Designing a nanobody against ZapA

An aspartate stands on a helix of the target, its negative charge flanked by two lysines, with the edge of a beta strand running alongside. The target is the cell division protein ZapA from Thermodesulfobacteriota, possibly just one domain of it. Nothing here was measured: the structures and all effects on binding are computed predictions.

Target sequence: MGKSFTINILGQNLSVLSDAGDEHVAYVVKYVDDKVKEVEHASSSINTLNIAILTALNIADEYIKYKEVKEGICNQLESRSEKLINLIKEIR

Starting nanobody: QVQLQESGGGLVQPGGSLRLSCAASGTSFRINAMGWYRQAPGKERELVASIFSTGMLLYAESVEGRFTISRDNVKNTLYLQMNSLKPEDTAMYYCRDITTGSWGQGTQVTVSS

Structure prediction before any mutation:
């Protein structure tokens, strides 16, 4: 069962339901806050909607790249495990 | 080194108001994310409100519309204005630097008739 929180972000009040715990919610909001800061710093735009959209795009890009790296690491581990198993079988 | 000192707790009747303060000292001046947490007897510590560097705010639903978090960058002080207090708000209230994970020592708020 989740808890409900109110987040005020970029001029909007949002009600959010989360079952991940208070600390997780706080860290997610902090993560978004940090990304907004980065976008504002790197951007000449003062338009709140543009900042929100750019922030969402940056987070999505980061997630997709992270997912691709994670899949690559898993493939590498499977390959290395196969090589080690074969090496052990060859030792007499 | 971050040091946090809460004050402003006390005994108040239902419907009353209190304003909690948290003075930050040491090297915590550069802290960007701050929050108030509370712990009632026999319960887990819970988030009440947080304020972030860009002005984002986070409130527990149970206090939304009644409590207001704010800070004064000149005084390096975090505030929690508590209005329309209920017996359910009775707890030890803690100031926290969310970025570093540091905790204050707490201030007791008791709401009873």
């Amino acid at each position: 069962m989740g808890k409900s929180f109110t987040i005020n972000i970029l001029g909007q009040n949002l009600s959010v339901l989360s079952d991940a715990g208070d600390e997780h919610v706080a860290y997610v909001v902090k993560y978004v806050d940090d990304k907004v800061k980065e976008v504002e710093h790197a951007s000449s735009s003062i338009n709140t909607l543009n900042i929100a959209i750019l922030t969402a795009l940056n987070i999505a890009d980061e997630y997709i790249k992270y997912k691709e790296v994670k899949e690559g690491i898993c493939n590498q581990l499977e390959s290395r495990s196969e090589k080690l198993i074969n090496l052990i079988k060859e030792i007499r | 080194q971050v040091q946090l000192q809460e004050s402003g707790g006390g005994l108040v009747q239902p419907g009353g108001s209190l304003r909690l303060s948290c003075a930050a000292s040491g090297t915590s001046f550069r802290i960007n994310a701050m929050g108030w947490y509370r712990q009632a007897p026999g319960k887990e510590r819970e988030l009440v409100a947080s304020i972030f560097s860009t002005g984002m705010l986070l409130y527990a639903e149970s206090v939304e519309g009644r409590f207001t978090i704010s800070r004064d960058n000149v005084k390096n002080t975090l505030y929690l204005q508590m209005n329309s207090l209920k017996p359910e708000d009775t707890a030890m209230y803690y100031c926290r630097d969310i970025t570093t994970g540091s905790w204050g020592q707490g201030t007791q708020v008791t709401v009873s008739s």

Numbering runs sequentially along each chain, without any antibody scheme. The aspartate is the target's Asp33, between Lys30 and Lys37. The binder's CDR2 loop meets this helix and pairs with the strand through backbone hydrogen bonds to the target's Ser4, Thr6 and Asn8. Each trial makes one replacement in the binder and is compared with the baseline, the best design so far.

Is Thr54Ser predicted to be beneficial, detrimental or neutral? Detrimental. In CDR2, Thr54 hydrogen-bonds to the target's Asp33 through both backbone and side chain, and rests against Asp33 and Lys37. Serine keeps the hydroxyl but lacks the methyl group, which may help seat the loop. The variant has no reliable modelled pose, so its contacts are unknown.

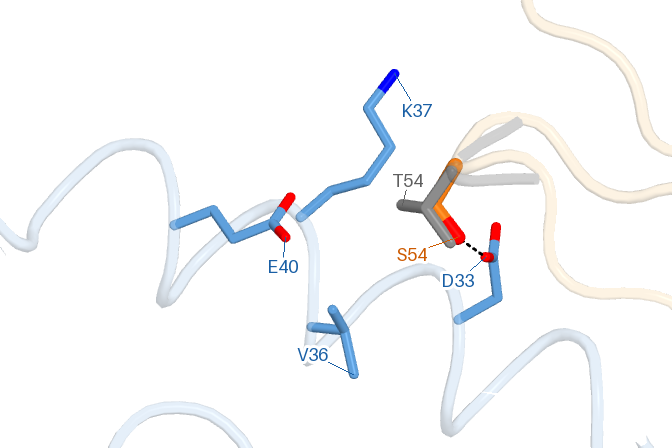
Thr54Ser near the target's Asp33, Val36, Lys37 and Glu40, with the old side chain gray, the new one orange and target residues blue. Only one of the repeated predictions is pictured each time, with dashes for its possible hydrogen bonds; the text follows the consensus of the predictions, so the two can differ.

Is Ser53Gly a good idea or a bad one for binding? Neither, really: predicted binding holds steady. This CDR2 serine's side chain hydrogen-bonds to the target's Asp33 and Lys37. Glycine keeps only the backbone bond to Asp33, and the binder's Leu58 slips off the target's Ala26. The hydroxyl seems dispensable, but the baseline stays.

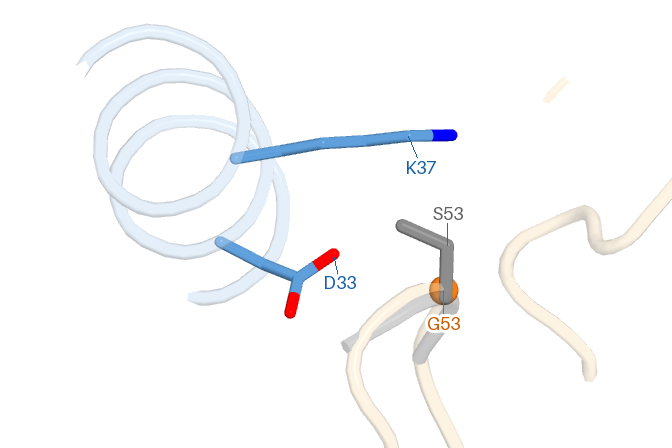
Ser53Gly beside the target's Asp33 and Lys37.

Would Ile98Leu be a step backward? Yes, predicted binding worsens sharply. Ile98, in CDR3, lies against the target's Tyr27, and with leucine no dependable pose emerges. The two side chains are equally large and oily, so shape may be what matters: isoleucine branches closer to the backbone.

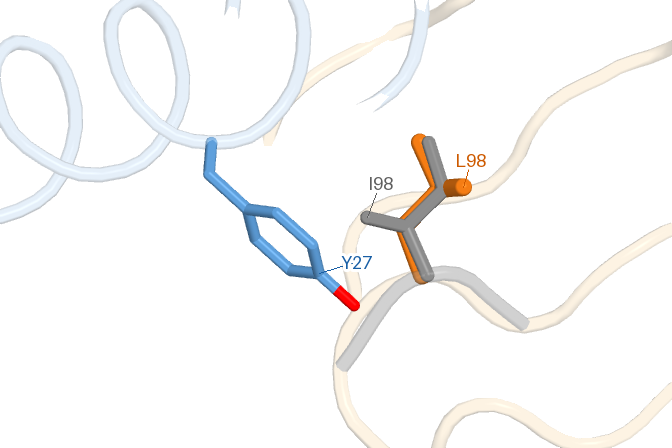
Ile98Leu by the target's Tyr27, with the variant laid onto the earlier design's pose.

Does the Ser53Thr variant retain less affinity than the baseline? No, it is predicted to retain about the same. Threonine trades serine's side-chain hydrogen bonds for packing against the target's Lys37, and is not adopted. Serine, glycine and threonine all bond to the target's Asp33 through the backbone, which may explain the tolerance here.

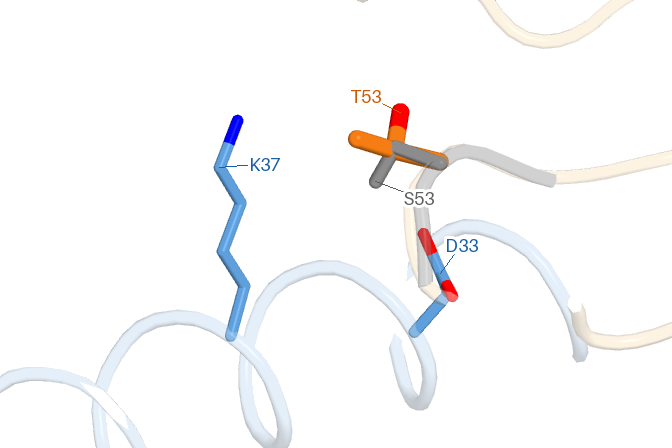
Ser53Thr beside the target's Asp33 and Lys37.

Which label fits Phe29Val: beneficial, detrimental or neutral? Beneficial, by prediction, and it becomes the baseline. Neither side chain at this CDR1 position makes steady contact with the target. Elsewhere, the binder's Tyr37 and Leu58 stop packing against the target's Glu23 and Val29, respectively, and its Ser53 loses the side-chain bond to Asp33. These contacts do not explain the gain.

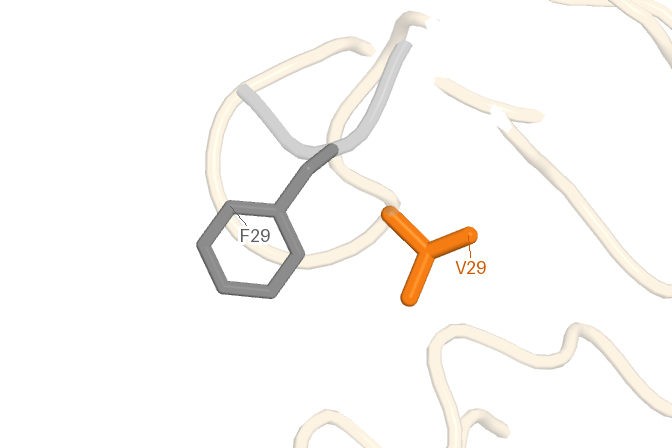
Phe29Val, with the old binder laid onto the new pose and no target residue close enough to draw.

What about Phe52Asp, good idea or bad? Bad, with a steep drop in predicted binding. The CDR2 ring of Phe52 lies across the target's Val29, Lys30 and Asp33, and the variant cannot be placed with confidence. Aspartate probably covers too little of this surface, while bringing a negative charge near the target's own.

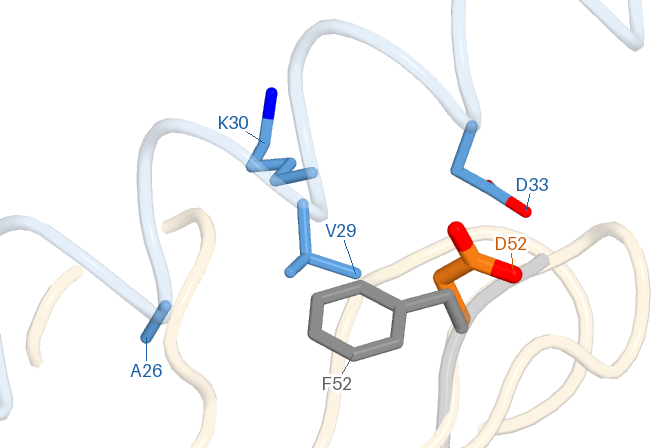
Phe52Asp laid onto the earlier design's pose, near the target's Ala26, Val29, Lys30 and Asp33.

Would Thr54Ser be a step backward now that the baseline carries Phe29Val? Yes, predicted binding worsens again. This time there is a pose: serine keeps both hydrogen bonds to the target's Asp33 and still touches Lys37, but no longer packs against Asp33. The binder's Met56 shifts from the target's Val36 toward Ile7 and Val29, and its Leu58 regains Val29. With the hydrogen bonds intact, the missing methyl group is the likely cost.

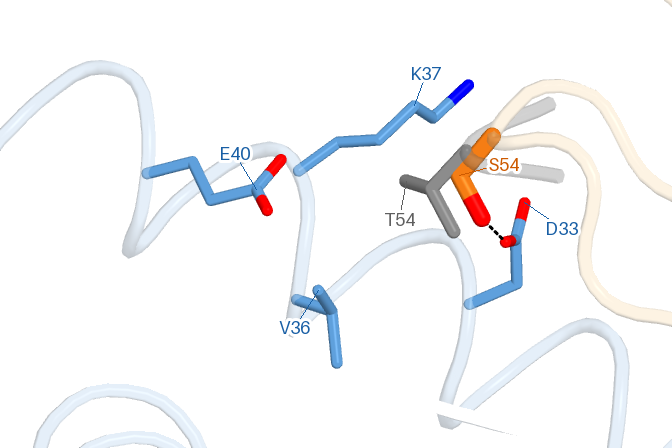
Thr54Ser near the target's Asp33, Val36, Lys37 and Glu40.

Does the Phe52Val variant hold less affinity than the baseline? Yes, far less in the prediction, and its pose is uncertain. Valine is hydrophobic and uncharged, so unwelcome charge cannot be the whole story at this position. It is probably too short to span the target's Val29, Lys30 and Asp33 as the ring does.

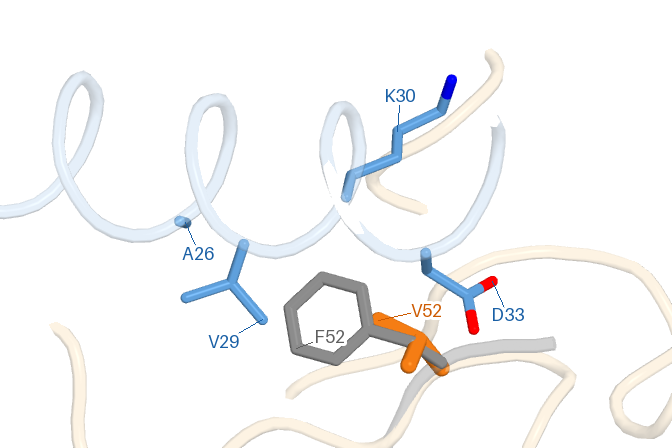
Phe52Val near the target's Ala26, Val29, Lys30 and Asp33.

Does Arg96Tyr count as beneficial, detrimental or neutral? Strongly detrimental, as modelled. Arg96, in CDR3, forms a salt bridge with the target's Glu23. Tyrosine has no positive charge to offer, and the variant finds no trustworthy pose. The charge pair may well anchor this end of the interface.

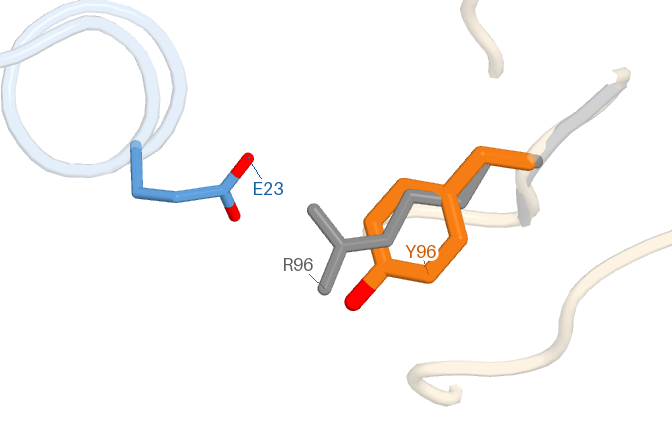
Arg96Tyr by the target's Glu23, with the variant laid onto the earlier design's pose.

Is Ile31Asp a good or a bad idea? A good one: predicted affinity rises, and the replacement joins Phe29Val in the baseline. Both side chains at this CDR1 position only graze the target's Lys37. A carboxylate plausibly suits the lysine's positive charge better than an oily group does, although this model shows no new contact.

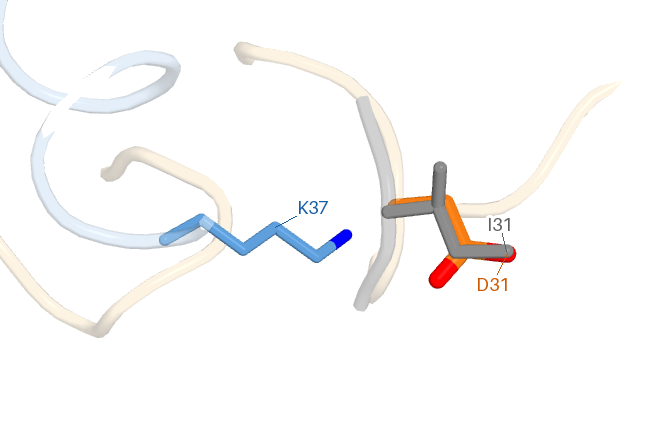
Ile31Asp near the target's Lys37.

Would Met56Ser set the binder back? No, it is a predicted step forward and is carried into the baseline. In CDR2, Met56 packs between the target's Ile9 on the strand and Val32, Asp33 and Val36 on the helix. Serine keeps only the packing on Ile9 but adds a hydrogen bond to Asp33. A small donor beside that carboxylate appears to be worth more than the lost hydrophobic contact.

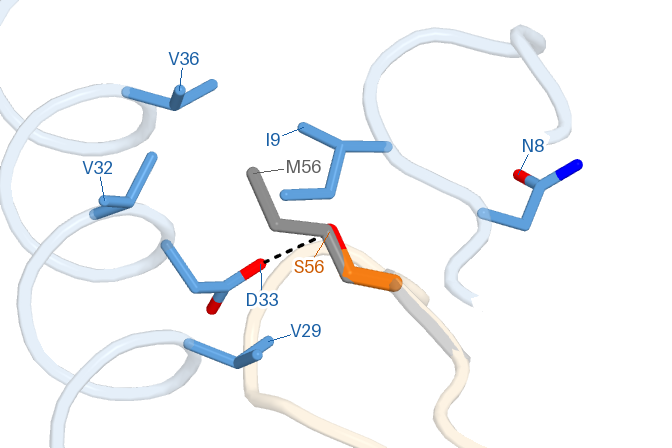
Met56Ser among the target's Asn8, Ile9, Val29, Val32, Asp33 and Val36.

Does the Phe52Leu variant retain less affinity than the baseline? Yes, much less is expected, even though leucine touches the same target residues, Val29, Lys30 and Asp33. The binder's Ser53 loses its bond to the target's Lys37, its Leu57 and Leu58 lose packing on Asn8 and Val25, and its Glu46 nears the like-charged Asp22. A flat ring may seat the loop in a way that a branched chain cannot.

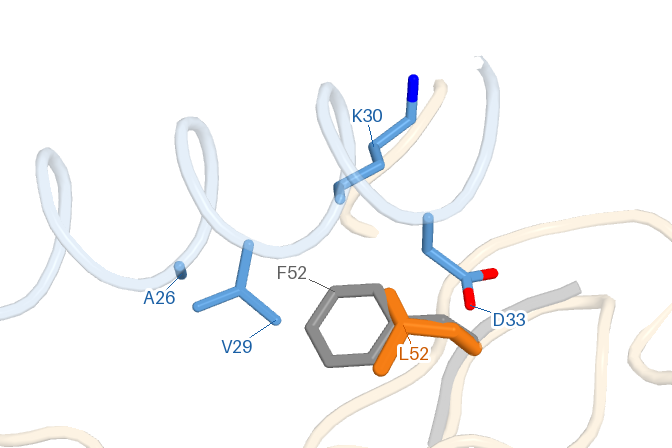
Phe52Leu near the target's Ala26, Val29, Lys30 and Asp33.

Is Thr99Asp beneficial, detrimental or neutral? Neutral in the prediction, so threonine stays. Both residues at this CDR3 position lean on the target's Lys30, and aspartate adds a salt bridge to it. The new attraction may only repay the cost of drawing two charges partly out of water.

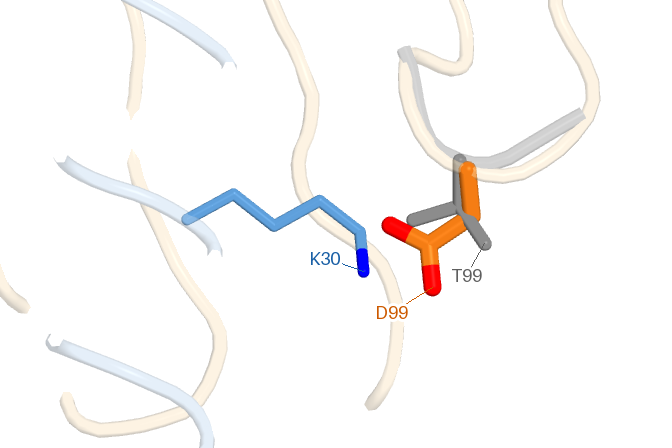
Thr99Asp beside the target's Lys30.

Good idea or bad: Ser56Asp? Bad, as predicted binding falls a long way. Aspartate still touches the target's Ile9 and gains a hydrogen bond to the backbone of Leu10. However, it presses a negative charge against the target's Asp33, where serine made a hydrogen bond, and the binder's Ser53 loses its bond to Lys37. Repulsion is the likely cause, since uncharged methionine and serine both fit here.

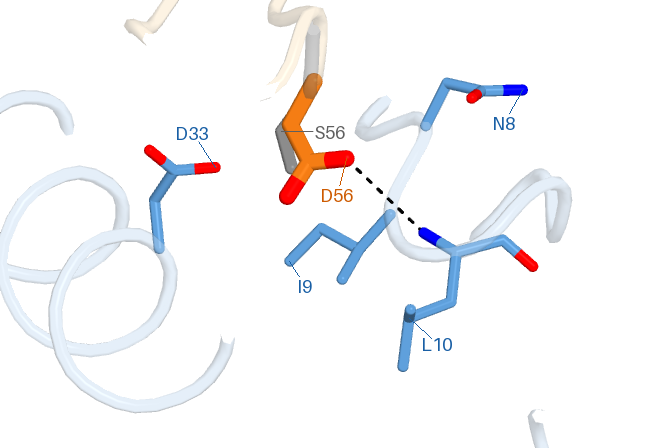
Ser56Asp among the target's Asn8, Ile9, Leu10 and Asp33.

Would Phe52Tyr be a step backward? No, in the prediction it is more like standing still, and phenylalanine stays. Tyrosine keeps the packing on the target's Val29, Lys30 and Asp33 and adds a hydrogen bond to the backbone of Ala26. The binder's Glu46 again approaches the target's Asp22, so that alone is unlikely to explain leucine's large loss. The aromatic ring appears to be the requirement.

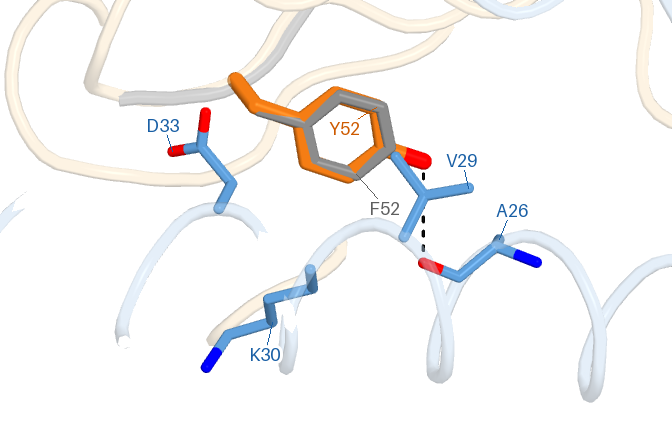
Phe52Tyr near the target's Ala26, Val29, Lys30 and Asp33.

Does the Leu57Thr variant keep less affinity than the baseline? No, it is expected to keep about the same, and the baseline stands. This CDR2 position loses its side-chain packing on the target's Asn8 but keeps the backbone-to-backbone hydrogen bond with it. The strand pairing seems to matter more than the side chain.

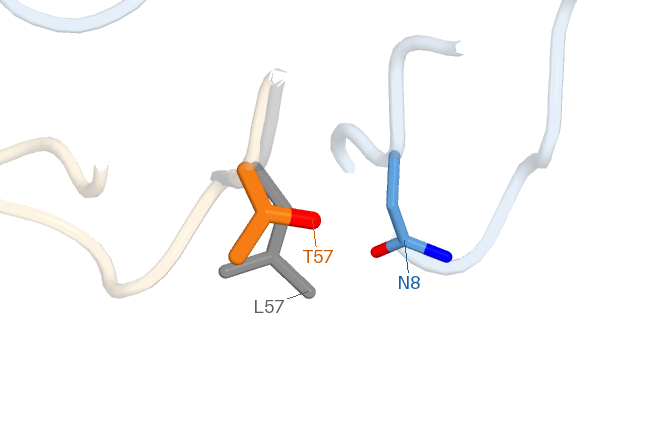
Leu57Thr beside the target's Asn8.

The best design overall carries Phe29Val/Ile31Asp/Met56Ser. It is predicted to bind far better than the starting nanobody, and its interface is modelled with confidence. In this complex the binder's Asp31 does form a salt bridge with the target's Lys37, as does its Glu46 with the target's Lys3.

Final nanobody: QVQLQESGGGLVQPGGSLRLSCAASGTSVRDNAMGWYRQAPGKERELVASIFSTGSLLYAESVEGRFTISRDNVKNTLYLQMNSLKPEDTAMYYCRDITTGSWGQGTQVTVSS

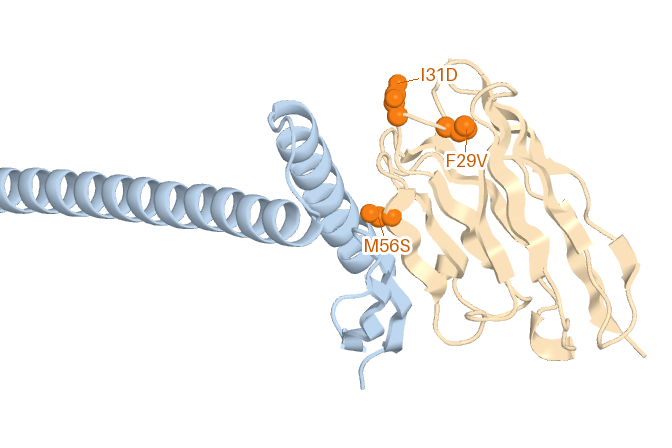
The whole final complex, with the target pale blue, the binder pale orange and the side chains that differ from the start as orange spheres.

The predictions favor a binder that surrounds the target's Asp33 with uncharged hydrogen-bond donors: the backbone at position 53, threonine at 54 and serine at 56. They favor an aromatic ring at 52 over the target's Val29 and Lys30, arginine at 96 for its Glu23, and isoleucine at 98 for its Tyr27. In CDR1 they prefer aspartate at 31, near the target's Lys37, and valine at 29, for reasons the contacts leave open. The binder's Leu57, Tyr59 and Glu61 pair with the target's strand through their backbones, while Leu58 packs between strand and helix, though of these only position 57 was varied.

Binder positions 53, 57 and 99 tolerate the replacements tried, without predicted gain. The changes to avoid are a negative charge at 56, a nonaromatic residue at 52, tyrosine in place of Arg96, and even the modest-looking swaps to serine at 54 and leucine at 98.